# Reading a minibinder interface: the UPF0237 protein HMPREF1143_1100

The starting design is a 91-residue minibinder that lays its third and fourth helices across the strands of its target, the UPF0237 protein HMPREF1143_1100 from Bacillota.

Target sequence: MNAVVTVVGKDMVGIIHKVSGKLLEHNLNILDINQSVVGDYFTMIMLIDITNIGENFEKLCSEFDEIGKEIGQKIIIQHENLFNAMHTI

Starting design: PSPLELRRMVIMNTPKFKRRLKRVKKMLFKELRKELKKAGITNPAIVNLVVGRLSNIIDAIFEFGAEDLDMAEKIAGVLLKQFLKIIRKHH

Folding the sequences together gives this model.
């Protein structure tokens, strides 16, 4: 069970460290990462394994939103399993 | 809301913003569907899920970058390429 994390914002030191530190707090593995700089902007897409997230997925979403506001980045996390996403609505 | 957030909300309601977002989505979804087919990903439910993910990403980019639509489009193109790399590897 996977999720996709997208990060976009003005490039700055420590973006990856902040995002990966949050994943470590939840004991989540990064399966793949692709990043680039476009002009002055940082862009990144991560595939993460959320099999062990349990009931904490909504908490993780809130925490990434808070981190995004703190560091001036737009952070979006999307659950890969469409069936579970439909049930949370 | 902050002055920056209010300015974004105003810009996002303009016809210029809405037209650009729609045009960029159409272009990038066409490319995404083409690349999914080349990768052998043809199940409609899976294709729609992947298109929906790209749609959400493009919406967020345009919301964040509402004041510079040329840059927002450029970023969206780069993110499509990054997204396709993950899909091809993982499919």
């Amino acid at each position: 069970m996977n999720a996709v994390v997208t990060v976009v914002g003005k490039d700055m030191v420590g973006i990856i460290h902040k995002v990966s530190g949050k994943l470590l707090e939840h004991n989540l593995n990064i399966l793949d990462i692709n990043q680039s700089v476009v002009g002055d902007y940082f862009t990144m897409i991560m595939l993460i394994d959320i099999t062990n997230i349990g009931e904490n997925f909504e908490k993780l979403c809130s925490e990434f939103d808070e981190i995004g506001k703190e560091i001036g980045q737009k952070i979006i996390i999307q659950h890969e399993n469409l069936f579970n996403a439909m049930h949370t609505i | 809301p902050s002055p920056l957030e209010l300015r974004r909300m105003v810009i996002m309601n303009t016809p210029k913003f809405k037209r650009r977002l729609k045009r960029v989505k159409k272009m990038l979804f066409k490319e995404l569907r083409k690349e999914l087919k080349k990768a052998g990903i043809t199940n409609p439910a899976i294709v729609n899920l992947v298109v929906g993910r790209l749609s959400n990403i493009i919406d967020a980019i345009f919301e964040f970058g509402a004041e510079d639509l040329d840059m927002a489009e450029k970023i969206a193109g780069v993110l499509l390429k990054q997204f396709l790399k993950i899909i091809r590897k993982h499919h």

Helix 3 runs from the target's Leu82 and Gln78, past Thr6, to Gly9 and Tyr41. Helix 4 covers a largely hydrophobic strip of the target (Val8, Val38, Tyr41, Ile45 and Leu47) and makes polar contacts with its Thr43 and Asp32. All structures and binding outcomes here come from computation, not measurement.

## 1. M71I

Binder Met71, in helix 4, rests against target Tyr41. The M71I variant's predicted binding parallels that of the starting design. Isoleucine keeps that contact and adds target Val38, to no evident benefit, so methionine stays.

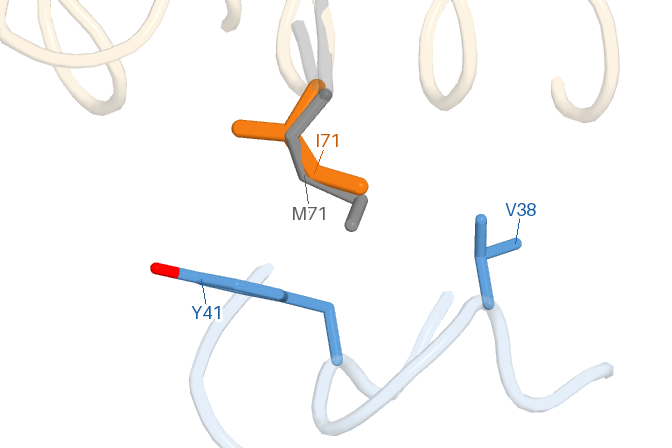
M71I beside target Val38 and Tyr41, with the old side chain gray, the new one orange and target residues blue. Only one of the repeated predictions is pictured each time, with dashes for its possible hydrogen bonds; the description keeps to bonds found in a majority of the models.

## 2. I57Y

Binder Ile57, in helix 3, sits on target Thr6. The sequence containing I57Y is predicted to bind more loosely and is dropped. Tyrosine touches target Thr6 and Gln78, but binder Arg53 loses its backbone hydrogen bond to Gln78. Helix 4 also loses contacts with target Thr43 and Leu47, though new ones form elsewhere. The large ring probably disturbs how both helices sit.

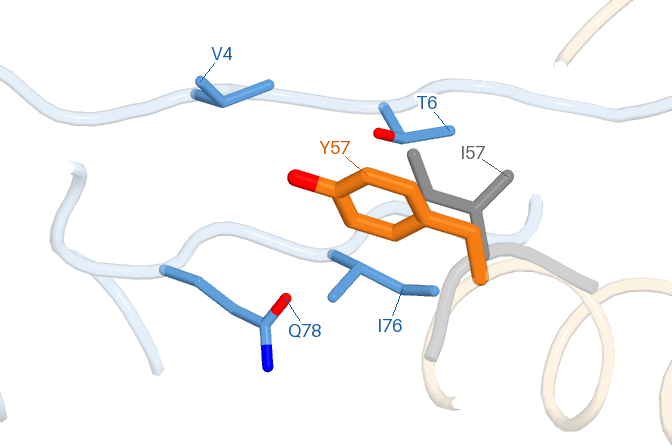
I57Y among target Val4, Thr6, Ile76 and Gln78.

## 3. I75M

Binder Ile75, in helix 4, meets target Val8, Val38 and Tyr41. The I75M variant is expected to bind about as well. Methionine trades Val38 for target Thr43, apparently an even exchange, and is not kept.

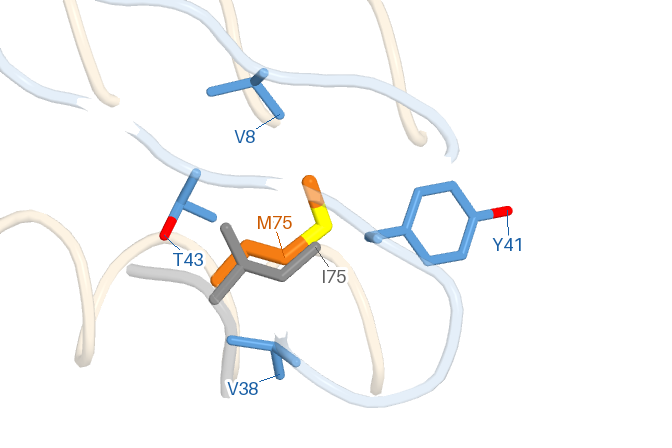
I75M with target Val8, Val38, Tyr41 and Thr43.

## 4. I61A

Binder Ile61, in helix 3, only grazes target Val8. I61A leaves the binder's modelled hold far tighter, making this the best design so far.

Alanine also just grazes Val8, so its own contacts do not explain the gain. Elsewhere, binder Asn56 gains a hydrogen bond and packing with target Gln78, and binder Glu63 replaces Ala60 against target Lys74. Binder Leu79 and Lys89 lose their packing against target Thr6 and Asp32, respectively. Removing bulk may let helix 3 settle into a more favorable position.

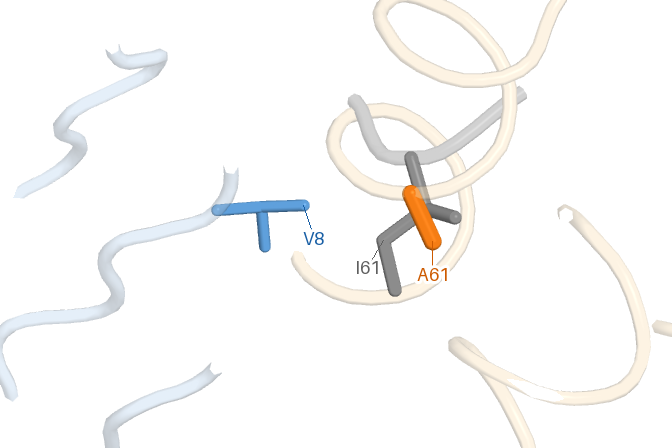
I61A next to target Val8.

## 5. E63D

Binder Glu63, in helix 3, lies along target Lys74 and forms a salt bridge with it. The E63D variant's computed binding matches that of the best design so far. The shorter aspartate loses the packing but retains the bridge, suggesting that side-chain length matters little here. Glutamate stays.

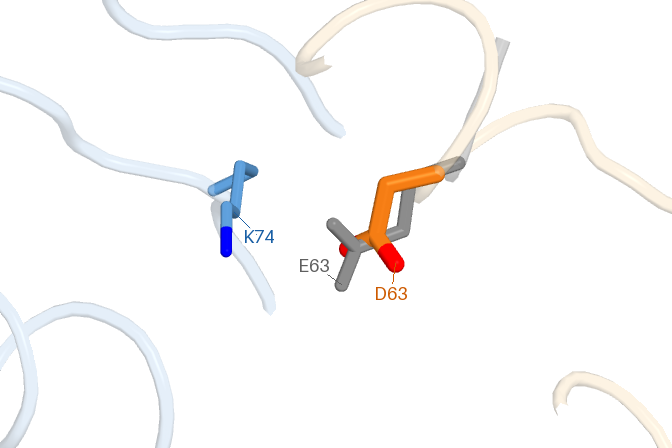
E63D next to target Lys74.

## 6. R53M

Binder Arg53, in helix 3, contacts target Gln78 and Glu80 and hydrogen-bonds to the backbone of target His79 and Glu80. Its own backbone bonds to Gln78. The sequence containing R53M is predicted to bind more tightly, so R53M is carried forward with I61A.

Methionine preserves both Gln78 interactions and reaches target Val4, while the bonds to the target backbone disappear and binder Leu79 slips off target Val8. A flexible nonpolar chain may suit this partly hydrophobic spot because it avoids the cost of drawing a charge out of water.

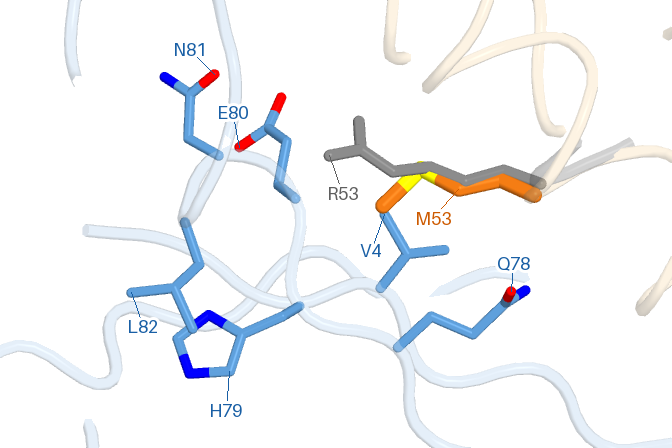
R53M with target Val4 and the stretch from Gln78 to Leu82.

## 7. K85R

Binder Lys85, in helix 4, leans on target Asn34. The K85R variant is modelled to bind about as well as the best design so far. Arginine, also long and positive, makes the same contact and is not adopted.

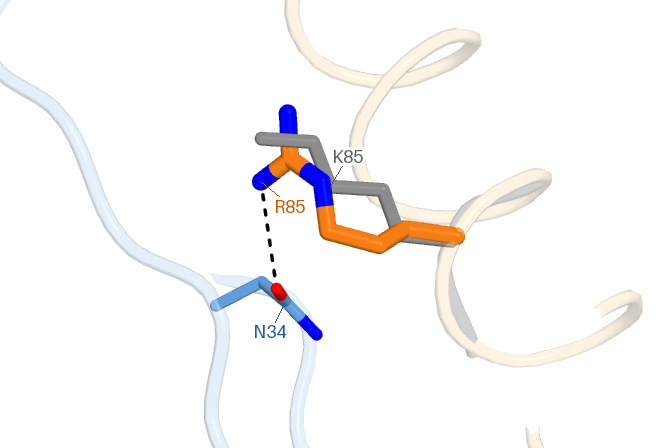
K85R beside target Asn34.

## 8. N56A

Binder Asn56, in helix 3, touches target Gln78 and hydrogen-bonds to it. N56A leaves the predicted hold as it was. Alanine merely brushes target Ile76 and Gln78. The lost bond seems to be worth little, perhaps because water can replace it. Asparagine stays.

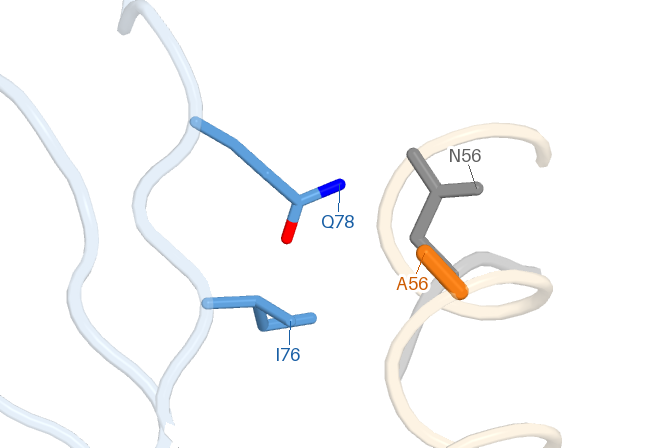
N56A near target Ile76 and Gln78.

## 9. N43E

Binder Asn43 lies in a loop, without consistent contact with the target. In predicted binding, the N43E variant is level with the best design so far. Glutamate finds no lasting partner either, which likely explains the result, and is not kept.

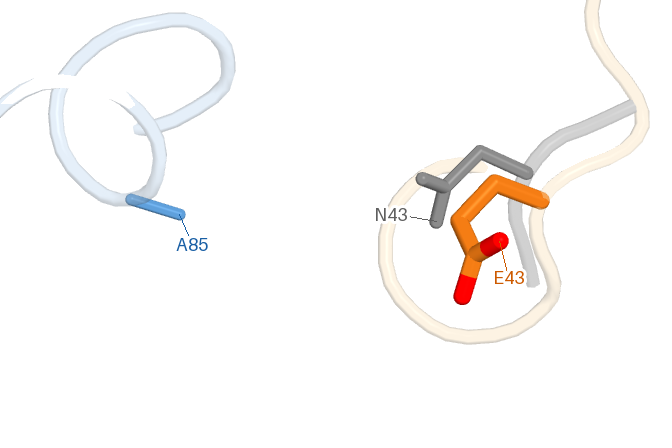
N43E shown with target Ala85.

## 10. H90F

Binder His90, at the end of helix 4, lies against target Asp32 and Leu47 and hydrogen-bonds to Asp32. The sequence containing H90F is expected to bind more loosely and is set aside. Phenylalanine retains only Leu47, although binder Phe83 and Lys89 gain packing against target Ile45 and Asp32, respectively. A ring that cannot donate a hydrogen bond is plausibly a poorer neighbor for the carboxylate.

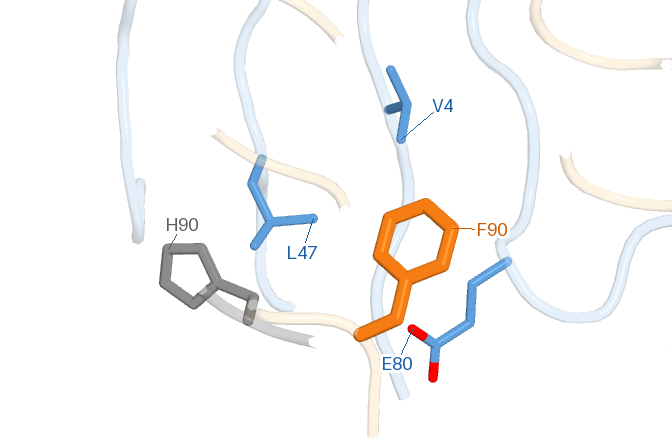
H90F with target Val4, Leu47 and Glu80, the old binder laid onto the new pose.

## 11. K74S

The binder's own Lys74, in helix 4, rests on target Val38. The K74S variant is computed to bind about as well. Serine hardly reaches Val38, so this contact appears dispensable. Lysine remains.

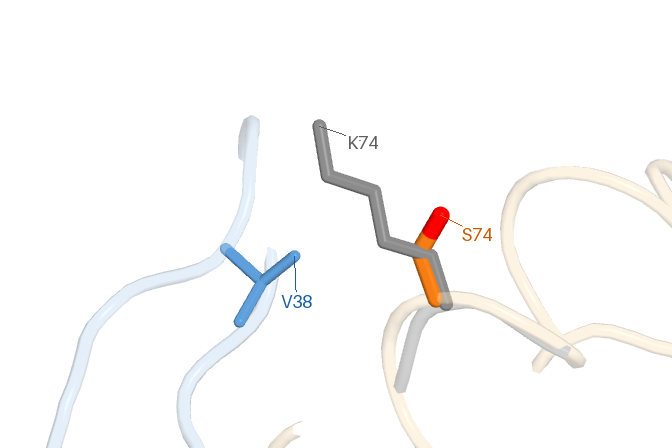
K74S beside target Val38.

## 12. M71Q

Binder Met71 still sits against target Tyr41. M71Q leaves the modelled hold unchanged and is not carried forward. Glutamine keeps Tyr41 and adds a hydrogen bond to the backbone of target Val38. Methionine, isoleucine and glutamine all touch the tyrosine, which may be all this position needs.

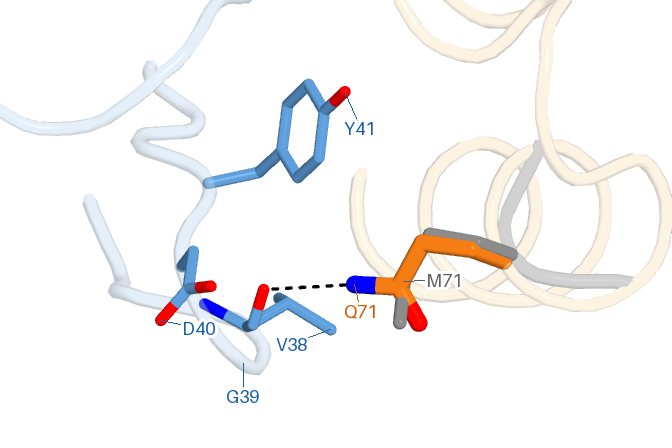
M71Q with target Val38, Gly39, Asp40 and Tyr41.

## 13. H90D

Binder His90, the partner of target Asp32 and Leu47, now becomes aspartate. The H90D variant underperforms the best design so far in predicted binding, so histidine stays. Aspartate loses both partners, while its backbone bonds to target His87 and binder Met53 gains target Leu82. Charge repulsion may contribute, but the loss shared with H90F is the interaction with Asp32, including its hydrogen bond.

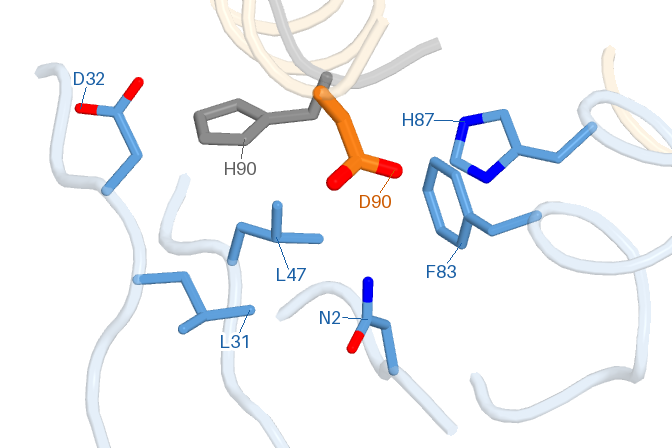
H90D with target residues including Asp32, Leu47 and His87.

## 14. F64V

Binder Phe64, in helix 3, spreads over target Gly9, Tyr41, Gly72 and Gln73. The sequence containing F64V is predicted to bind more tightly, and F64V joins R53M/I61A.

Valine keeps Gly9 and Tyr41 and exchanges the other contacts for target Val8. In helix 4, binder Leu79 regains Val8 and binder Phe83 meets target Ile45. The compact side chain probably lets both helices fit more snugly against the strands.

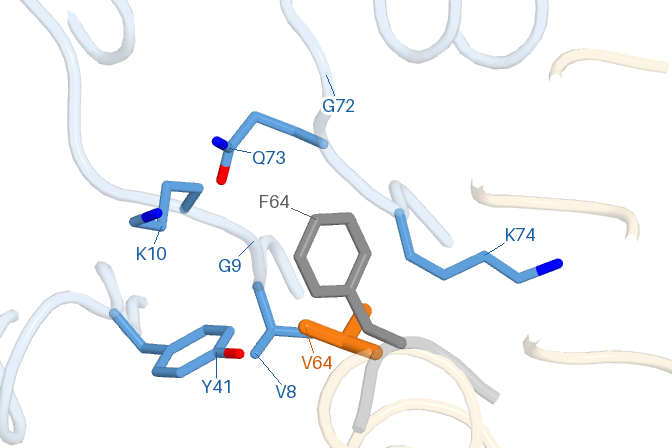
F64V with target residues including Val8, Gly9, Tyr41, Gly72 and Gln73.

## 15. L79Q

Binder Leu79, in helix 4, covers target Val8, Thr43 and Ile45. The L79Q variant is expected to bind about as well as the best design so far. Glutamine only skims these residues, and binder Phe83 leaves Ile45. Binder Ile57 reaches Ile45 instead, and binder Gln82 bonds to the backbone of target Asn34 and Thr43, possibly offsetting the losses. Leucine stays.

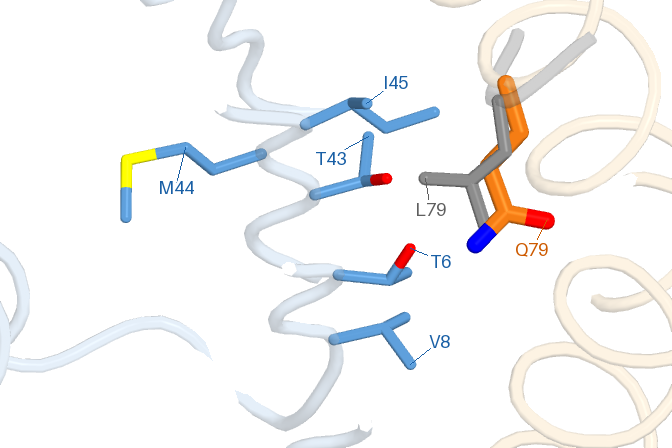
L79Q among target Thr6, Val8, Thr43, Met44 and Ile45.

## 16. I86L

Binder Ile86, in helix 4, contacts target Ile45, Met46 and Leu47. I86L leaves the computed hold as it was and is not kept. Leucine swaps Met46 for target Asp32, and binder Phe83 loses Ile45. Either isomer seems able to cover this hydrophobic patch.

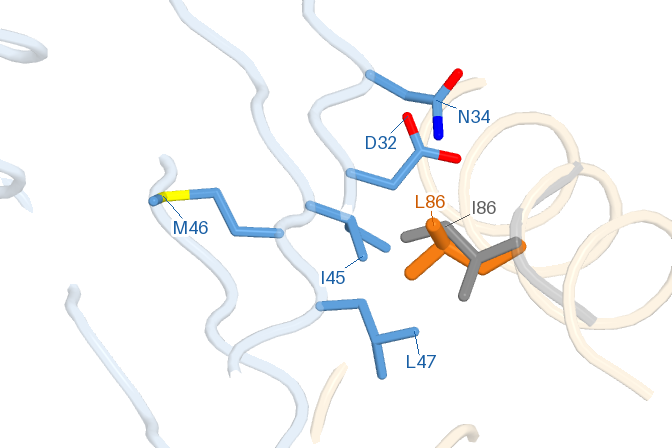
I86L with target Asp32, Asn34, Ile45, Met46 and Leu47.

## What this target wants from a binder

The best design overall is R53M/I61A/F64V. Its interface is modelled with confidence, and it is predicted to bind far better than the start.

Final design: PSPLELRRMVIMNTPKFKRRLKRVKKMLFKELRKELKKAGITNPAIVNLVVGMLSNIIDAAFEVGAEDLDMAEKIAGVLLKQFLKIIRKHH

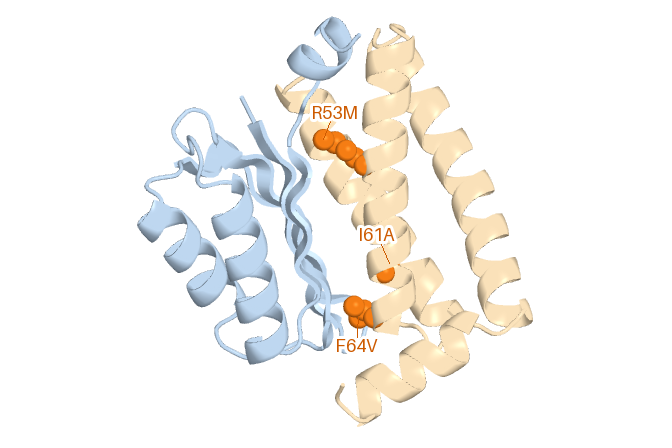
The final complex, with the target pale blue, the binder pale orange and the R53M/I61A/F64V side chains as orange spheres.

On binder helix 3, the predictions favor modest nonpolar side chains: alanine at 61, which gives the largest gain, valine at 64 against target Val8, Gly9 and Tyr41, and isoleucine at 57 over target Thr6. Methionine is preferred to arginine at 53, beside target Gln78.

On helix 4, they favor histidine at 90, which can both bond to target Asp32 and touch target Leu47. Binder Ile75, Val78, Leu79, Phe83 and Ile86 cover the hydrophobic strip, while Gln82 and Lys89 pair with target Thr43 and Asp32. Of these supporting positions, only 75, 79 and 86 are varied, and each accepts the replacement tried. So do binder positions 43, 56, 63, 71, 74 and 85.

The predictions argue against aromatic bulk at 57 and 64, isoleucine at 61, and phenylalanine or aspartate at 90. Overall, they appear to favor helices that sit snugly on the strands more than they reward extra hydrogen bonds.